# Mutating a nanobody against a DUF3343 protein

The target was a DUF3343 domain-containing protein from Eubacteriales, possibly one domain of a longer chain.

Target sequence: MRRVMIVCRSQTEALRCARLLQGAGIRGVLRKPPRDKRDNSCAWGVRIQSGDLSEAQRRMSEKNFAPARVYEFDDPDEGGQK

Starting nanobody: QVQLQESGGGLVQAGGSLRLSCAASRSGLDIVAMNWYRQPPGMQRELVATIDNNGKIYYADSVKGRFTISRDRARNTVYLQMNSLKPEDTGVYYCNALYRNRASGEYTNYWGQGTQVTVSS

Co-folded model of the target and the binder:
Amino acid sequence: MRRVMIVCRSQTEALRCARLLQGAGIRGVLRKPPRDKRDNSCAWGVRIQSGDLSEAQRRMSEKNFAPARVYEFDDPDEGGQK
Amino acid sequence: QVQLQESGGGLVQAGGSLRLSCAASRSGLDIVAMNWYRQPPGMQRELVATIDNNGKIYYADSVKGRFTISRDRARNTVYLQMNSLKPEDTGVYYCNALYRNRASGEYTNYWGQGTQVTVSS
């Protein structure tokens, strides 16, 4: 499944991001991004489906929220079986 | 790298019109969205309009019905037609492109240098 990680500078910032996305109907899941996608040890991410990226970017811009990084990746069901 | 060049700003009387242009230096294949922001004097930069690579458009409530964003994919250019301008529309207008790097999968925002719009009463 194609997914997007919105990398935030801290867990507190990631929670704020997840809440503002939820207000726009976008489901985000908090995840620790891999080390090569982090600028510091405190970084946390909000994972969304790739189809939600355009709406997520608009919502973040509306709320003046600027993430540290945004990247896409393939995720075969959150790294686990369902 | 993506380079953005804005043009079309200037001084205009209230009720007037301006058309801003923003030319991107690279093909639009990797550009996910193009945006217009503005920074009024002494205030934070705010989103004005968005057009994504599927043609979906968003406007801030303060400009809806007066401003029109459009895109010329062949020229890698986005436009902002600003009609019925008001003094509160005064500010520096920035073009922004959300770019996807194909190799890394990372998204990067590129910004122009800004163009001044001044609306006199």

The site combined a helical face of the target (L53, S54, E55, Q57, R58, S61, E62) with a strand (R69, V70, Y71, E72) and nearby R2, K37 and N64. The nanobody's framework and CDR2 lay against the helix, while CDR3 reached both helix and strand. Numbering is sequential along each chain and follows no antibody scheme. All structures and binding outcomes here were estimated by computation, and none was measured. Each trial mutated the incumbent, the best design up to that point.

1. With G105→L in CDR3, predicted affinity rose. The glycine had made a backbone-to-backbone hydrogen bond with target E72. Leucine kept that bond and also packed against E72, while nanobody Y107 lost its own packing there. The new side chain probably helped by covering surface that glycine could not. This design became the incumbent.

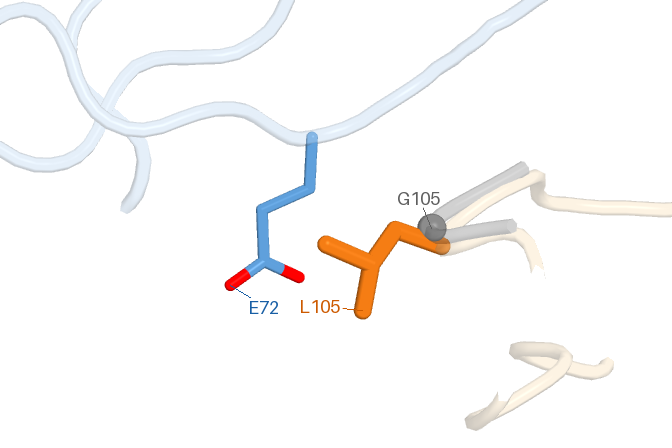
G105→L beside target E72, with the old side chain in gray, the new one in orange and the target in blue. Here and below, any dashes link polar atoms that lie close in one sampled model; the discussion ignores those that don't recur across predictions.

2. L98→F in CDR3 was predicted to bind much more tightly. Leucine had rested against target Q57 alone, whereas phenylalanine also reached L53, and nanobody D52 gained a hydrogen bond to target S54. A longer nonpolar side chain plausibly filled the space beside the helix better. The mutation was carried forward.

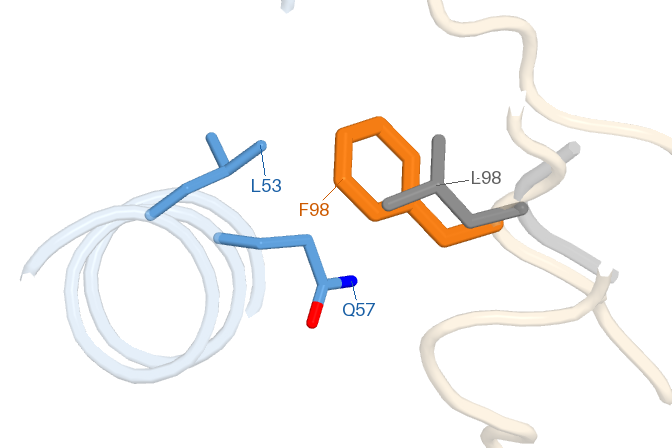
L98→F with target L53 and Q57.

3. Y58→V in CDR2 weakened predicted binding. In the incumbent, the tyrosine hydrogen-bonded to target E55 and lay against R58. Valine, short and without a hydroxyl, only grazed R58, and the bond from nanobody D52 to target S54 also disappeared. The incumbent stayed.

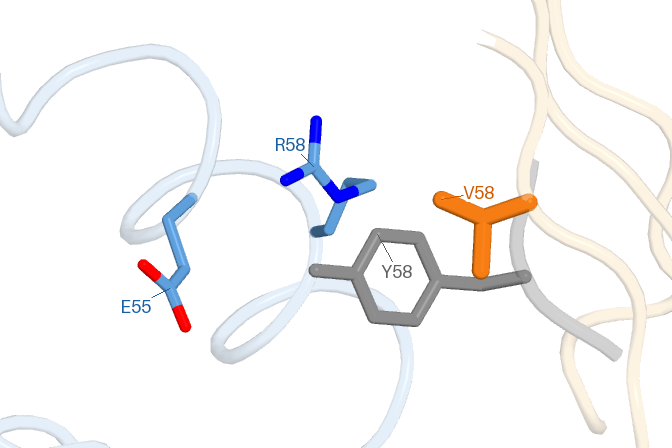
Y58→V with target E55 and R58.

4. After Y58→N, predicted affinity fell. Asparagine still packed against target R58, but the hydrogen bond to E55 was lost, as was the one between nanobody D52 and target S54. Both replacements suggested that tyrosine's reach mattered here, and Y58 was retained.

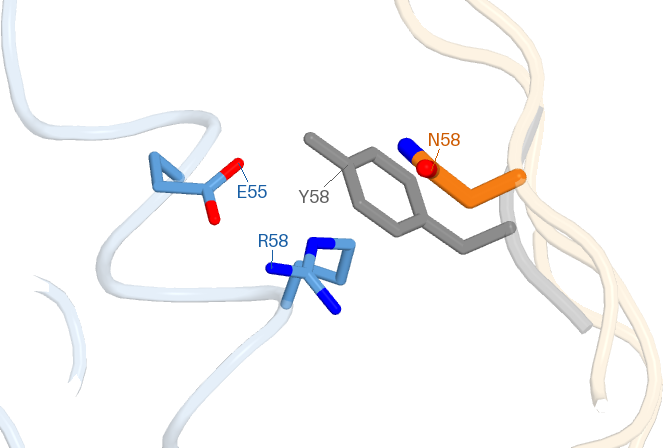
Y58→N with target E55 and R58.

5. N109→Y in CDR3 strengthened the modelled interaction. Asparagine had made no lasting contact, but tyrosine hydrogen-bonded to target Q57, including its backbone, and to S61. Nanobody A33 and N35 also gained contacts with Q57, and F98 reached target V70, so the larger residue may have seated the surrounding surface better. This design became the incumbent.

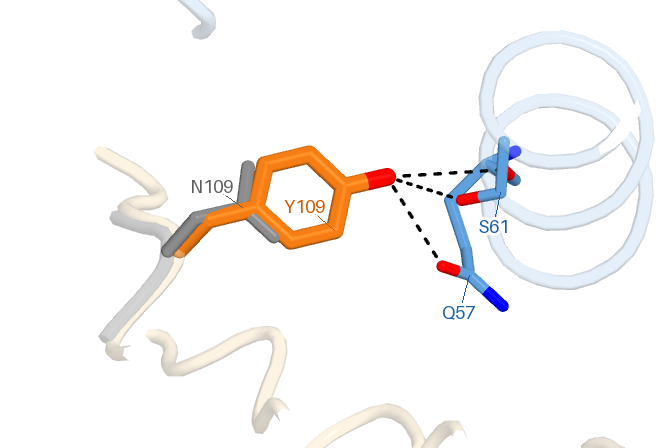
N109→Y with target Q57 and S61.

6. F98→D made the nanobody far less likely to bind, by the model. Phenylalanine had packed against target L53, Q57 and V70. With aspartate the complex could not be placed reliably, so no new contacts could be read. Burying a charge beside leucine and valine was probably costly, and the mutation was discarded.

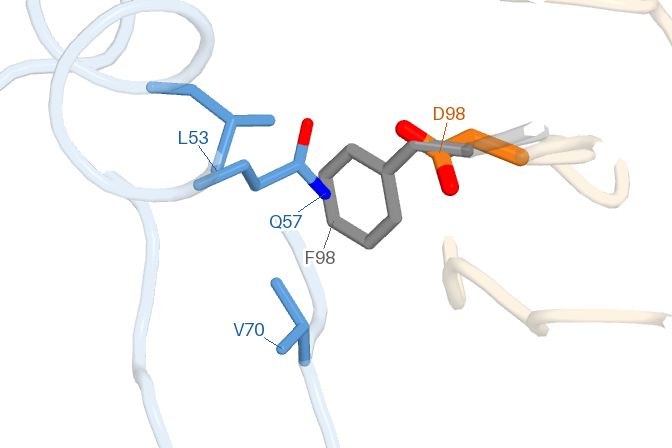
F98→D with target L53, Q57 and V70.

7. V32→L in CDR1 left predicted affinity about the same. Valine had touched target S54, and leucine extended that contact to L53. The extra nonpolar contact brought no evident benefit, so V32 stayed.

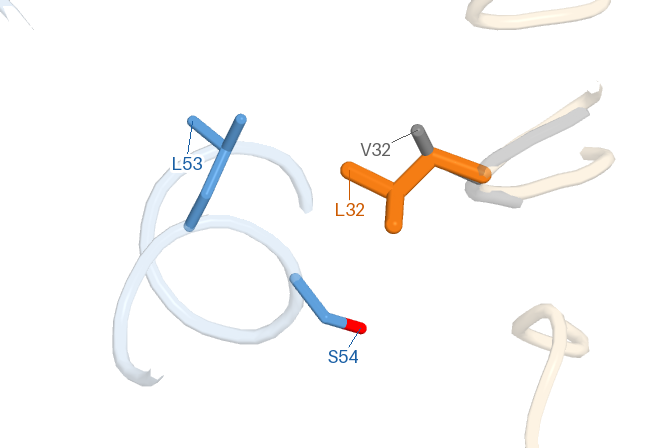
V32→L with target L53 and S54.

8. Y109→F was predicted to bind about as tightly as the incumbent. Without the hydroxyl, the ring lost its hydrogen bonds to target Q57 and S61 and only brushed them, while nanobody Y58 gained a hydrogen bond to target E62. Either the lost bonds were worth little or the new one compensated. Y109 was kept.

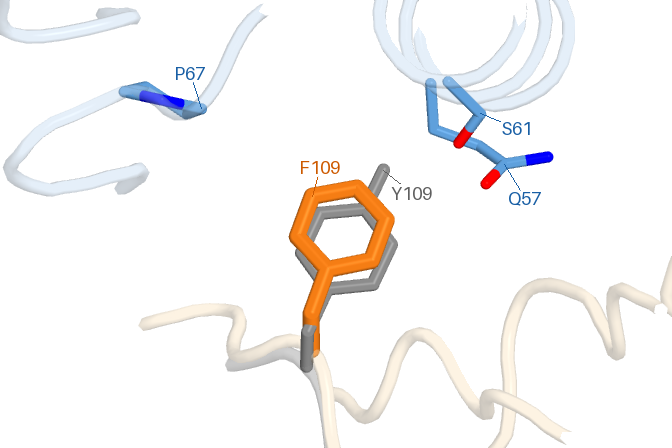
Y109→F with target Q57, S61 and P67.

9. With F98→Y, predicted binding was weaker. Tyrosine still lay against target L53 and Q57 but no longer against V70. Nanobody A33 also lost contact with Q57, although Y107 gained packing against target Y71. The added hydroxyl may have been too polar or too bulky for this spot, and F98 remained.

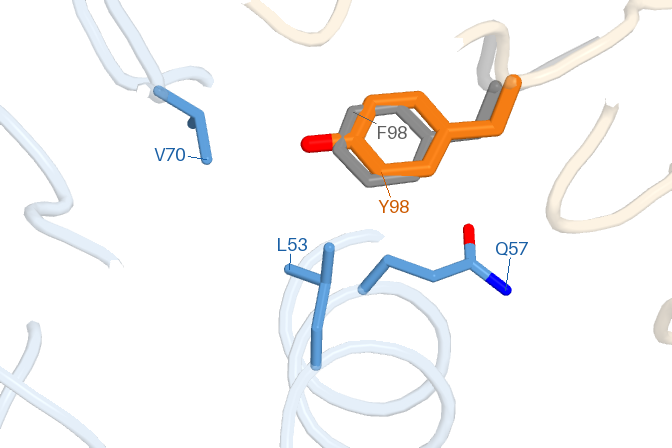
F98→Y with target L53, Q57 and V70.

10. Y109→L lowered predicted affinity. The hydrogen bonds to target Q57 and S61 vanished, and leucine found no stable contact of its own. Nanobody A33 lost its packing against Q57, while K56 gained a salt bridge to target E55. Since phenylalanine had been tolerated, an aromatic ring seemed to offer something that hydrophobicity alone did not. The incumbent stood.

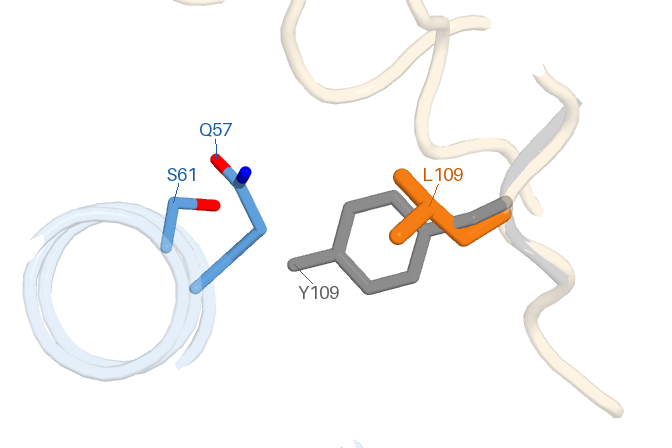
Y109→L with target Q57 and S61.

11. R100→S in CDR3 was predicted to bind much more weakly. Arginine had formed a salt bridge with target E72, whereas the short, neutral serine made no persistent contact. No other contact changed, which pointed to that charge pair as an important anchor. R100 was retained.

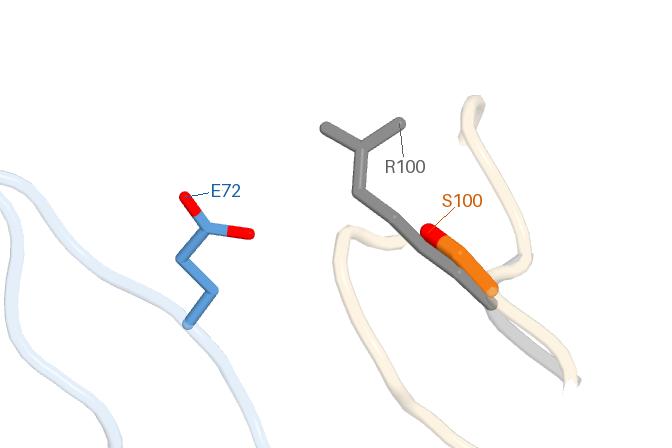
R100→S with target E72.

12. After E106→L in CDR3, the modelled interaction got weaker. Glutamate had formed salt bridges with target K37 and R69 and rested against Y71. Leucine packed against R69 and Y71, but this apparently could not replace the attraction to two basic residues. The mutation was dropped.

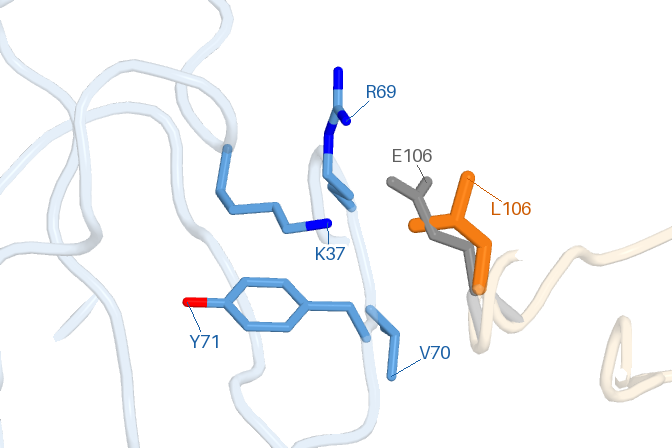
E106→L with target K37, R69, V70 and Y71.

13. S104→T in CDR3 left predicted binding essentially unchanged. Both serine and threonine only skimmed target K37, so the added methyl group probably had little to act on. The incumbent kept S104.

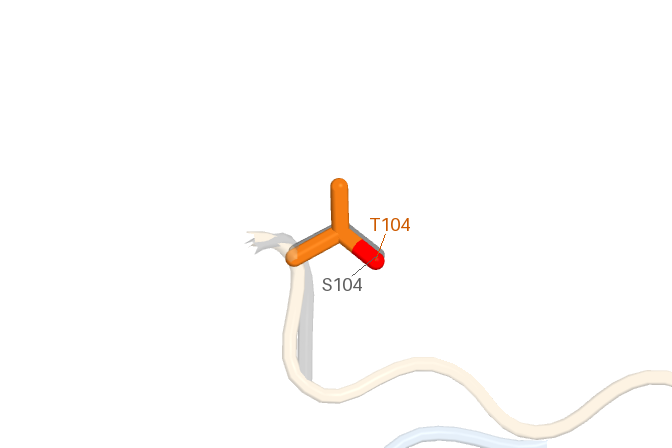
S104→T, with no target residue near enough to be drawn.

14. With F98→M, predicted affinity held roughly level. Methionine packed against target L53, Q57 and V70, just as phenylalanine had. Nanobody V32, T50 and Y107 also gained packing against target L53, R58 and Y71, respectively. Position 98 therefore seemed to need nonpolar reach more than aromaticity. With no clear gain, F98 stayed.

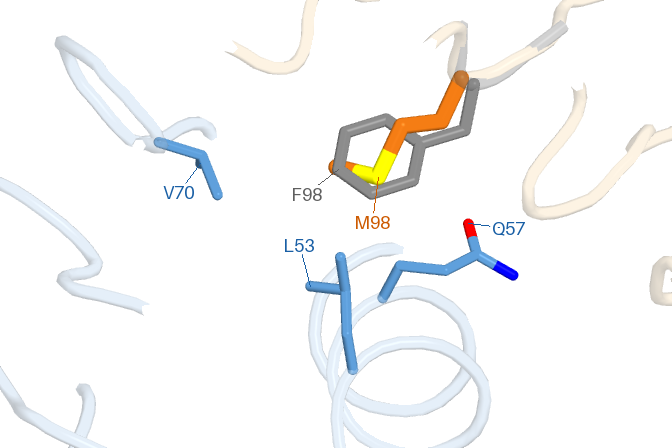
F98→M with target L53, Q57 and V70.

15. L105→E made binding less likely, by the model. The backbone hydrogen bond with target E72 survived, but the packing against that residue was lost. Glutamate also brought a negative charge near E72, which may have added repulsion. L105 was kept.

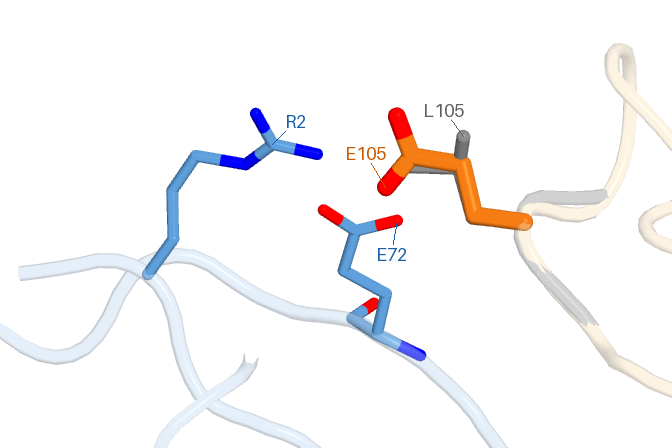
L105→E with target R2 and E72.

16. With Y109→D, predicted affinity fell sharply. Aspartate lost the hydrogen bonds to target Q57 and S61 and barely reached Q57. Nanobody A33 and N35 lost their contacts with Q57, and F98 its contact with target V70, although Y107 gained one with target Y71. A small, charged residue here appeared to unsettle its neighbours. The incumbent was unchanged.

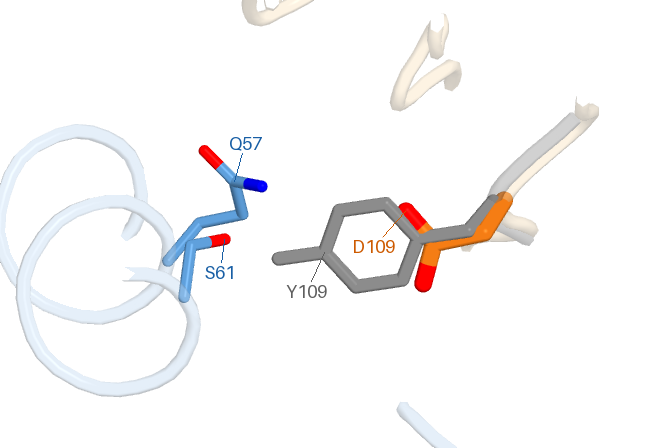
Y109→D with target Q57 and S61.

17. F98→G made the modelled interaction much weaker. Glycine kept none of the packing against target L53, Q57 and V70. Nanobody V32 also lost contact with target S54, and A33 and N35 with Q57, although Y109 now packed against Q57. Removing the side chain probably left a cavity, and the mutation was rejected.

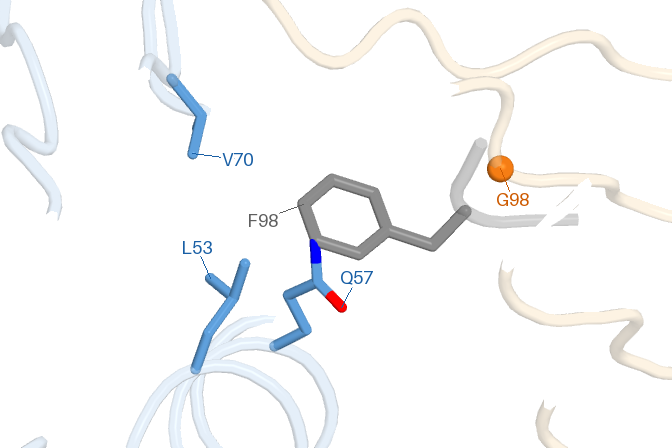
F98→G with target L53, Q57 and V70.

18. After Y107→G in CDR3, predicted binding was far weaker. Tyrosine had packed against target L53, V70 and E72, hydrogen-bonded to E72 and paired its backbone with that of V70. The glycine variant gave no dependable structure of the complex. The likely causes were the loss of a ring bridging helix and strand, and a more flexible backbone. Y107 was retained.

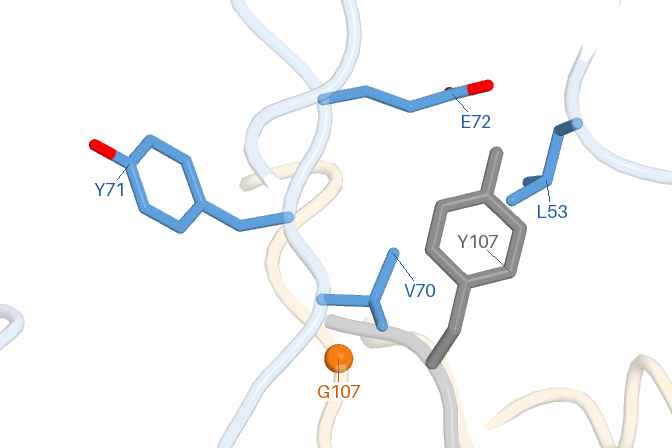
Y107→G with target L53, V70, Y71 and E72.

The best design overall carried G105→L, L98→F and N109→Y, all in CDR3. It was predicted to bind much more tightly than the starting nanobody, and its interface was modelled with confidence.

Final nanobody: QVQLQESGGGLVQAGGSLRLSCAASRSGLDIVAMNWYRQPPGMQRELVATIDNNGKIYYADSVKGRFTISRDRARNTVYLQMNSLKPEDTGVYYCNAFYRNRASLEYTYYWGQGTQVTVSS

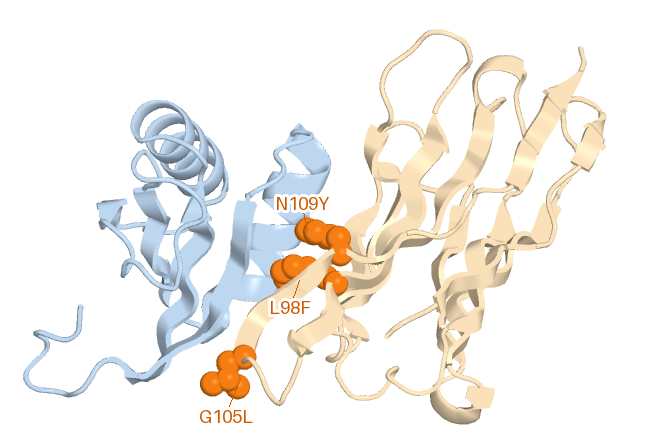
The whole final complex, with the target in pale blue, the nanobody in pale orange and the side chains that differ from the start as orange spheres.

Against this target, the predictions favored a CDR3 that held both helix and strand. On the helix side, they favored a long nonpolar residue at nanobody position 98, phenylalanine or methionine, against target L53, Q57 and neighbouring V70. Position 109 did best with an aromatic ring near target Q57 and S61, with or without a hydroxyl. In CDR2, tyrosine at 58 beside target R58 fared better than either smaller replacement.

Along the strand, the predictions favored nanobody Y107 for its packing and backbone pairing, leucine at 105 against target E72, and complementary charges: nanobody R100 opposite target E72, and nanobody E106 opposite target K37 and R69. Conservative mutations at nanobody positions 32 and 104 made little difference. Tyrosine at 98, leucine at 106 or 109 and glutamate at 105 all lowered predicted affinity. The choices most strongly disfavored were aspartate at 98 or 109, glycine at 98 or 107, and serine at 100.